A binder for this site had to hold on to a surface made largely of β-strands, where exposed leucines lie among threonines and charged side chains. Covering such a surface can bury nonpolar groups, but it also strips water from polar ones, which then need new partners. The target was an Ig-like domain-containing protein from Streptomyces, possibly just one domain of it.

Target sequence: MSGYLLAQRLEPSLTVEEVSVETAATVPACGGTADIVGVVRTDGHAGTLAYHWLRSDGTTSGTLLETVTRGQRETRLHLLWTFRGRGRHEARAELRIDSPSGVSPAAVEFTYTCP

Starting design: GFDLAALRRARFSPEAKAVLINVIKQLRRGEPVEDVANFLFSFAKRNPDVERAARRYFRRAARRSPRARRIVRRIFRFVRRYARRYRAWRRRQQ

This is the structural model for those sequences.
Amino acid sequence: MSGYLLAQRLEPSLTVEEVSVETAATVPACGGTADIVGVVRTDGHAGTLAYHWLRSDGTTSGTLLETVTRGQRETRLHLLWTFRGRGRHEARAELRIDSPSGVSPAAVEFTYTCP
Amino acid sequence: GFDLAALRRARFSPEAKAVLINVIKQLRRGEPVEDVANFLFSFAKRNPDVERAARRYFRRAARRSPRARRIVRRIFRFVRRYARRYRAWRRRQQ
Repeated sequence: MSGYLLAQRLEPSLTVEEVSVETAATVPACGGTADIVGVVRTDGHAGTLAYHWLRSDGTTSGTLLETVTRGQRETRLHLLWTFRGRGRHEARAELRIDSPSGVSPAAVEFTYTCP
Repeated sequence: GFDLAALRRARFSPEAKAVLINVIKQLRRGEPVEDVANFLFSFAKRNPDVERAARRYFRRAARRSPRARRIVRRIFRFVRRYARRYRAWRRRQQ
């Protein structure tokens, strides 16, 4: 027990340094699917990111996991989001990192238009 | 749709069962297929037990029902889109 606890305190853990979100391609046309990309910079330690996407329509992706290997300092997290119907809608996709804690969310906004 | 009791009795690893049970619950709640695919791929890309169990379970489901077949085809179409993005990114890191 004691050696295990001491080792845990001395081992560095994965830290998230930056998060940004962008659309990967053109905004989708009628019935199209947006490809949204979260770019996460990390400190090079191995670990697991727990995260979720929050969408402006009030829905979420649910909790997702991404494994980061030792020496990896960047990873990309994707959201495919399909739009339907006619009209003009302001859309926002927000990336929240649930673990490690203390990471500010990032988001991207775009307009979906289907005349 | 998808037989949850049969899944619980199947001889998949506990992790694969947990992932697939969650996938089926998402489908039953009406979650978008793209979100279900994202969830499934997040586990399958680094866990062969999950990948194999998903392929076996959903192939069986697709044979038993045209509705299940359509859902399974859509799930794996999105899984392939997520996988293409992940692989393209991984190649640029080499």

The design was a 94-residue minibinder that met the target mainly through its helices 3 and 5. Each round made one or more substitutions in the parent sequence, the best design up to that point, and was judged against it. All structures and outcomes here were computed, and none was tested by experiment.

The first round made F78Q in helix 5 of the binder, where the phenylalanine had rested against target L80. The substitution was predicted to be very harmful, and no reliable model of the complex emerged. Glutamine probably made a poor cover for the leucine, offering a polar amide in place of a broad nonpolar ring.

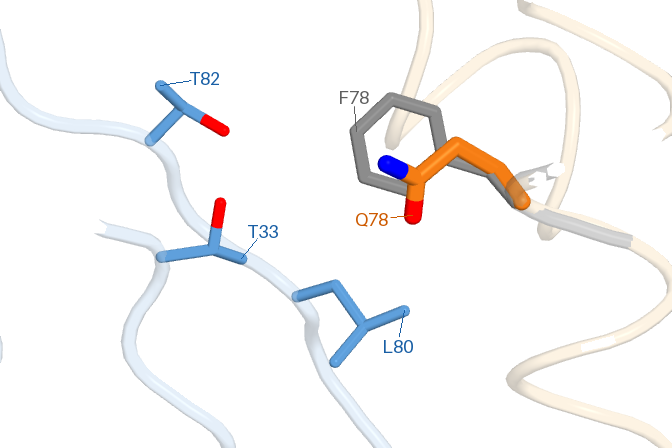
F78Q overlaid on the parent pose near target T33, L80 and T82, with the old side chain gray, the new one orange and target residues blue. The close-ups each come from a single predicted structure, whose polar contacts are dashed; only those that persist from model to model count as bonds in the text.

Next came Y82F, one turn along the same helix. Binder Y82 had lain against target H78, L79 and L80 and formed a hydrogen bond to the L80 backbone. This change was expected to hurt badly, and the binder could not be placed with confidence. Phenylalanine lacks only the hydroxyl, which suggested that the hydrogen bond was an important anchor.

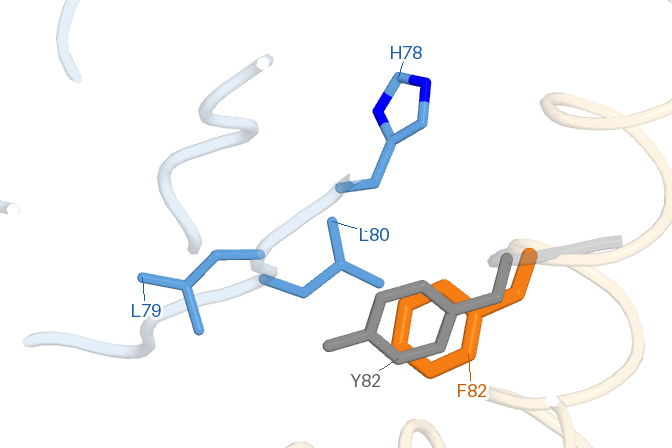
Y82F overlaid on the parent pose near target H78, L79 and L80.

Round three combined S42P and F78L. Binder S42, in helix 3, had only grazed target L64 and L65, while binder F78 covered target L80. Together they were predicted to be very harmful, leaving no credible bound arrangement. Proline can disrupt a helix and leucine offers less surface than phenylalanine, but this round could not separate the two effects.

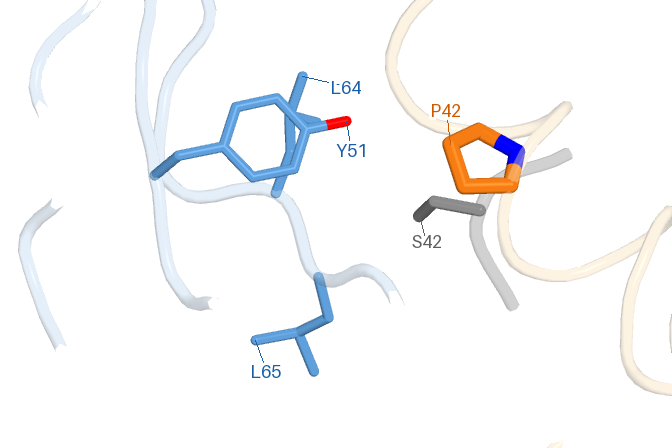
S42P with target Y51, L64 and L65.

In round four, E34Q altered a binder glutamate in helix 3 that had touched target L80 and hydrogen-bonded to T82, including its backbone. The substitution was expected to hurt, though more moderately than the earlier ones. The glutamine only brushed target L80, W81 and T82, and the hydrogen bonds were gone. A neutral amide, generally a weaker acceptor than a carboxylate, apparently could not hold them.

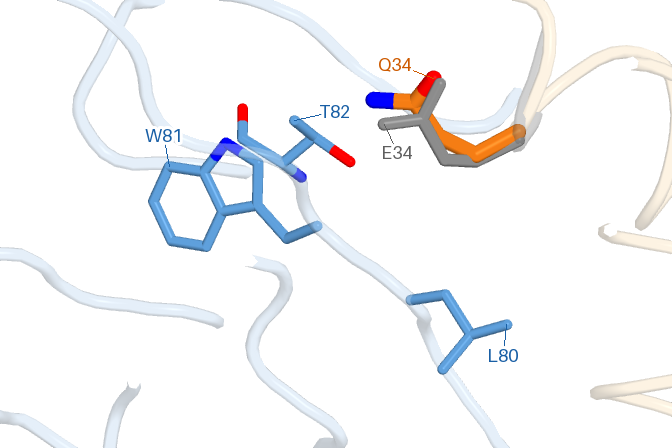
E34Q with target L80, W81 and T82.

The neighboring binder residue, D35, had formed a salt bridge with target R55, and round five tried D35Q. The prediction was for great harm, with no dependable pose. Glutamine may have given up the charge pairing without bringing enough nonpolar surface to compensate.

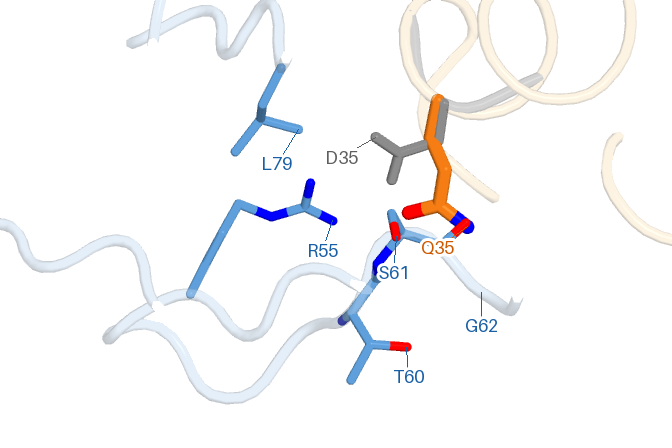
D35Q overlaid on the parent pose near target R55, T60, S61 and L79.

Round six made Y86F in helix 5, where the binder's tyrosine had only just reached target E66. Removing this hydroxyl was predicted to be very harmful. The binder shifted, its new phenylalanine settled against target L65, and binder Y82 lost touch with target L79. These contacts did not clearly explain so large a loss, but the round showed that a lightly engaged residue is not necessarily free to change.

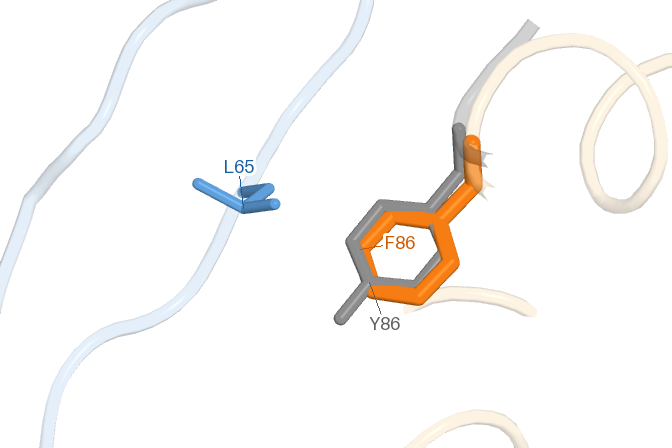
Y86F near target L65, with the old binder overlaid on the new pose.

D35N and R46D entered together in round seven, both in helix 3. Binder D35 had paired with target R55, and binder R46 had leaned on target T67. The pair was expected to hurt severely and gave no trustworthy complex. Asparagine removed the charge that met R55, while the new aspartate may have been repelled by nearby target E66. Either could have been responsible.

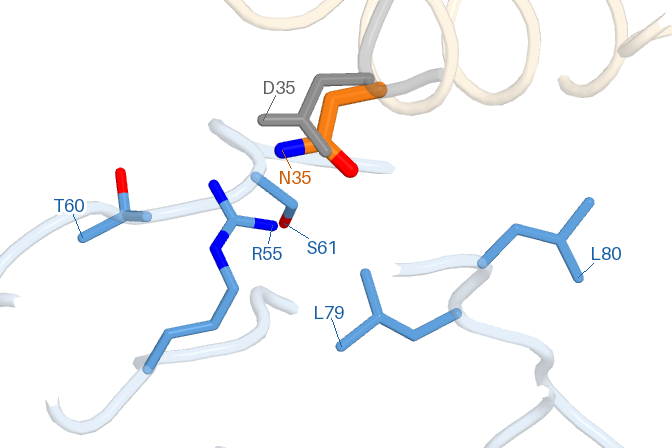
D35N overlaid on the parent pose near target R55, T60, S61 and L79.

Round eight tested F78L alone, again replacing the binder ring that sat on target L80. It was predicted to be very harmful, and the modelling found no convincing placement. This substitution could therefore have accounted for round three even without the proline. With both glutamine and leucine faring poorly, the position seemed to need the size or flat shape of the ring as well as its hydrophobicity.

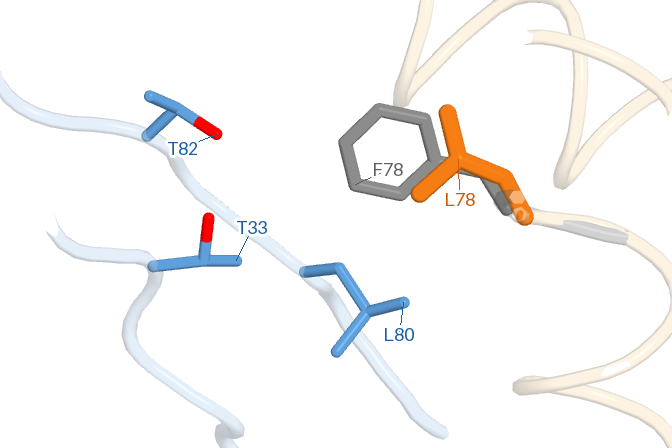
F78L overlaid on the parent pose near target T33, L80 and T82.

Round nine paired E34Q with Y82T. Binder E34 and Y82 had both touched target L80, and they hydrogen-bonded to the backbone of target T82 and L80, respectively. The combination was expected to hurt greatly, and the binding mode became uncertain. This went beyond E34Q alone, so the threonine probably added to the damage. It has a hydroxyl, but on a side chain far too short to stand in for tyrosine.

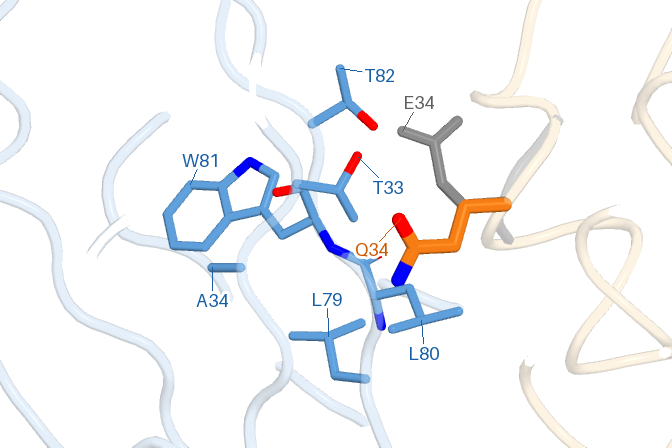
E34Q overlaid on the parent pose near target L80, W81 and T82.

In round ten, Y82I put a branched aliphatic side chain where the binder's tyrosine had spanned target H78 to L80. Again the change was predicted to be very harmful, with no reliable docking. Taken together, the variants at this position suggested that a ring, a hydroxyl or nonpolar bulk alone was insufficient. Tyrosine supplied packing and placed its hydroxyl within reach of the backbone.

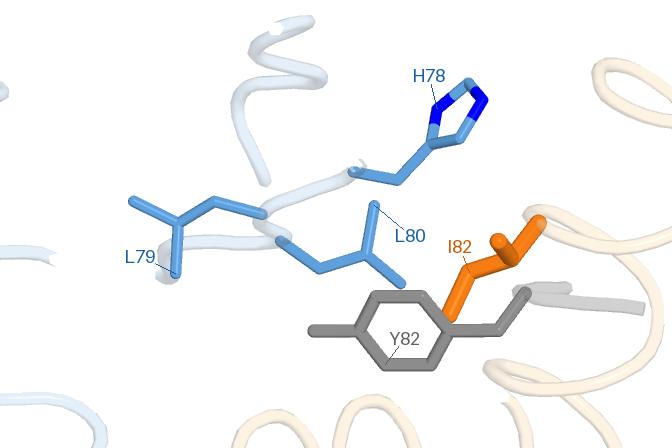
Y82I with target H78, L79 and L80.

Round eleven made E34D, shortening the binder side chain that had touched target L80 and bonded to T82. Although the charge was conserved, this was expected to hurt badly, and no well-defined complex resulted. With one methylene fewer, the carboxylate probably fell short of its partners. Length thus appeared to matter here along with charge.

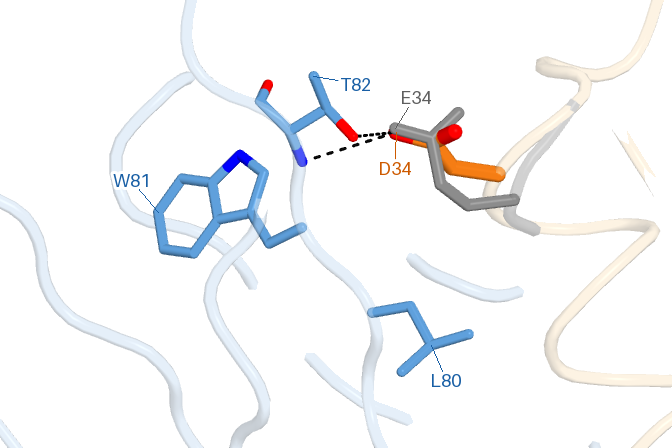
E34D with target L80, W81 and T82.

Round twelve introduced W89Q near the end of helix 5, where the binder's tryptophan had lain across target E74, T75 and R76. The substitution was predicted to be helpful, and the variant became the parent sequence. The glutamine kept contact with T75 and R76 and added a hydrogen bond to the R76 backbone. Binder Q93 also reached target Q72, while binder Y82 lost its contact with target L79. This polar stretch probably suited a slim amide that could bond to the strand better than it suited a bulky ring.

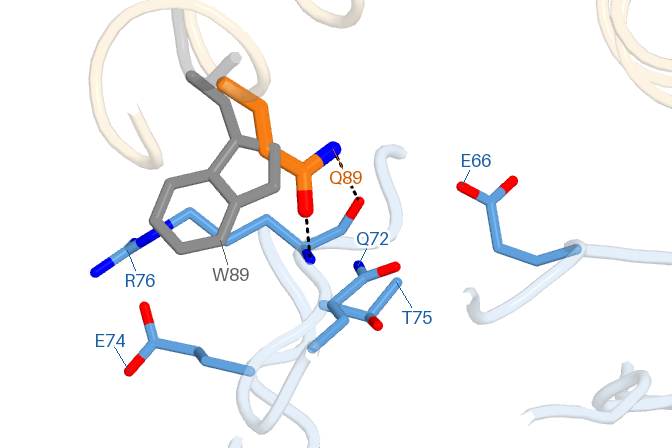
W89Q with target Q72, E74, T75 and R76.

On this new background, round thirteen made N38R in helix 3. The binder's asparagine had touched target L64 and hydrogen-bonded to the backbone of target H78. Arginine was expected to hurt considerably, and the binder had no secure position on the target. The longer side chain probably could not reproduce that close backbone bond, and it may have brought positive charge too near target R55.

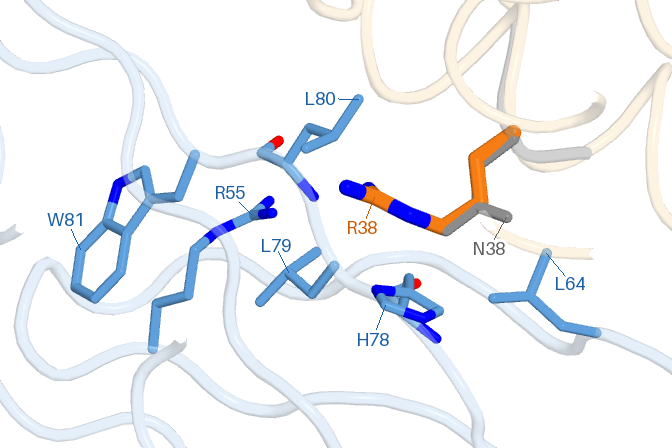
N38R overlaid on the parent pose near target R55, L64, H78 and L79.

Round fourteen combined D35L and F39Y, both in helix 3. Binder D35 had paired with target R55, and in this parent binder F39 only skimmed target T63 and L64. The pair was predicted to be helpful and was carried forward with W89Q.

The new leucine nestled against target R55, T59, T60 and S61, and the tyrosine rested on target L64. Binder E34 took over the salt bridge with R55 and gained contact with target W81, while binder P32 met target T59. In exchange, E34 lost one hydrogen bond to target T82, keeping the one to its backbone, and binder N38 lost contact with target L64. Leucine may have covered the loop in a way that the polar amides tried earlier could not, with the glutamate still satisfying the arginine. Neither substitution was tested alone, so the credit belonged to the pair.

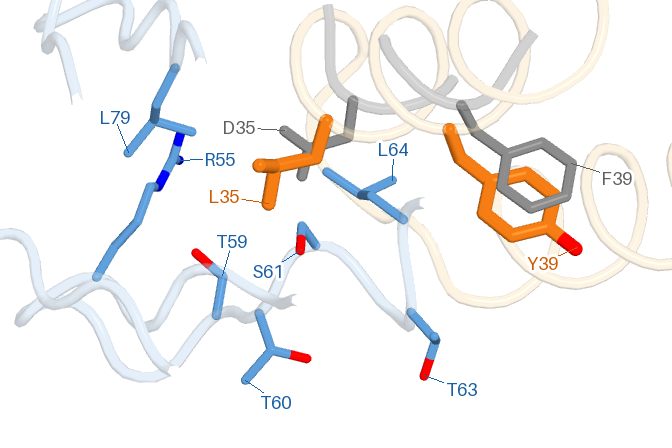
D35L and F39Y with target R55, T59, T60, S61 and L64.

Round fifteen tried E31M in a binder loop, where the glutamate had made only glancing contact with target T59 and T60. It was predicted to be harmless but brought no clear gain, so the parent sequence was kept. The methionine merely grazed T60, and the position probably lay too far out for either side chain to contribute much.

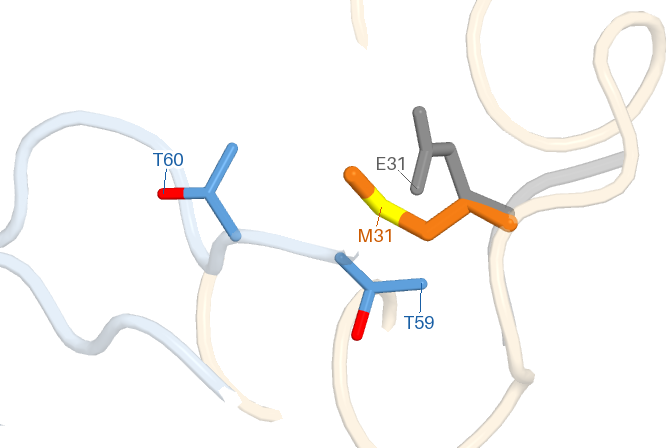
E31M with target T59 and T60.

Round sixteen made E34R and R81I. Binder E34 had paired with target R55, touched L80, W81 and T82, and bonded to the T82 backbone. Binder R81, in helix 5, had lain against target T33 and L80. The two changes were expected to hurt severely and yielded no credible pose. Reversing the charge beside target R55 was a plausible cause, consistent with the other results at binder position 34, but the shorter isoleucine could also have lost packing.

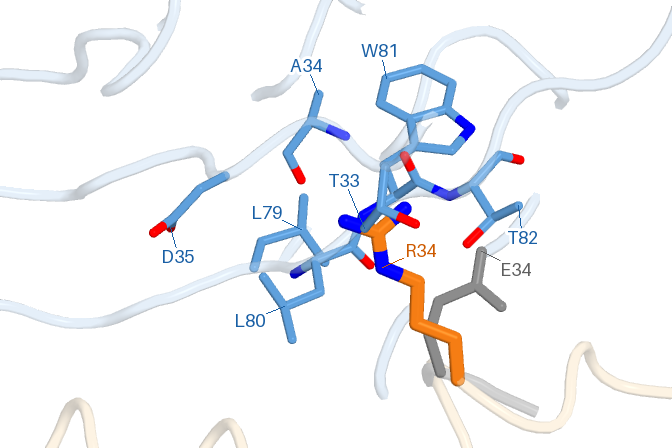
E34R overlaid on the parent pose near target T33, L80, W81 and T82.

The best design overall came from round fourteen and carried D35L, F39Y and W89Q. It was predicted to bind better than the starting design, with a confidently modelled interface.

Final design: GFDLAALRRARFSPEAKAVLINVIKQLRRGEPVELVANYLFSFAKRNPDVERAARRYFRRAARRSPRARRIVRRIFRFVRRYARRYRAQRRRQQ

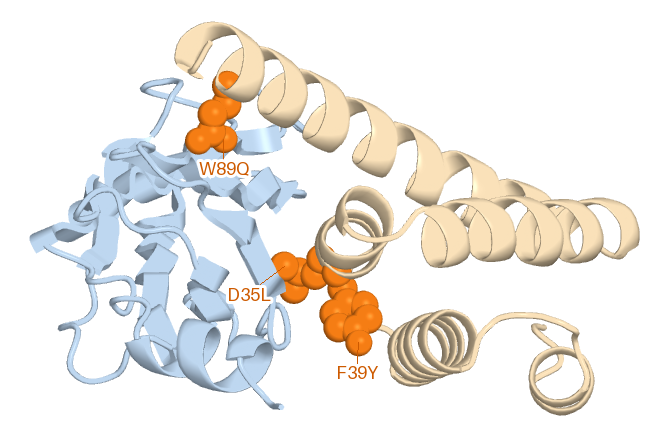
The whole final complex, with the target pale blue, the binder pale orange and the side chains that differ from the start as orange spheres.

The predictions favored a binder that covered the target strand from R76 to T82 and hydrogen-bonded along its backbone. Binder Q89, N38, Y82 and E34 met the backbone of target R76, H78, L80 and T82, respectively. These positions appeared to call for a slim amide at 89, a short amide at 38, tyrosine at 82 and a full-length glutamate at 34, which also paired with target R55. Target L80 was best covered by phenylalanine at binder position 78. Leucine at 35 and tyrosine at 39 were favored as a pair, facing the target's T59 to S61 loop and L64. The salt bridges from binder K45 to target E66 and from binder R85 to target D35 persisted but were never probed.

The changes to avoid, by these predictions, were shortening or neutralizing binder E34, replacing the F78 ring with a smaller side chain, removing the hydroxyl from Y82 or Y86, and putting arginine at 38 or glutamine at 35. Extra hydrophobicity at the rim, at binder position 31, offered nothing. Overall, the models favored nonpolar cover over the target's leucines, together with polar groups of just the length needed to reach its backbone.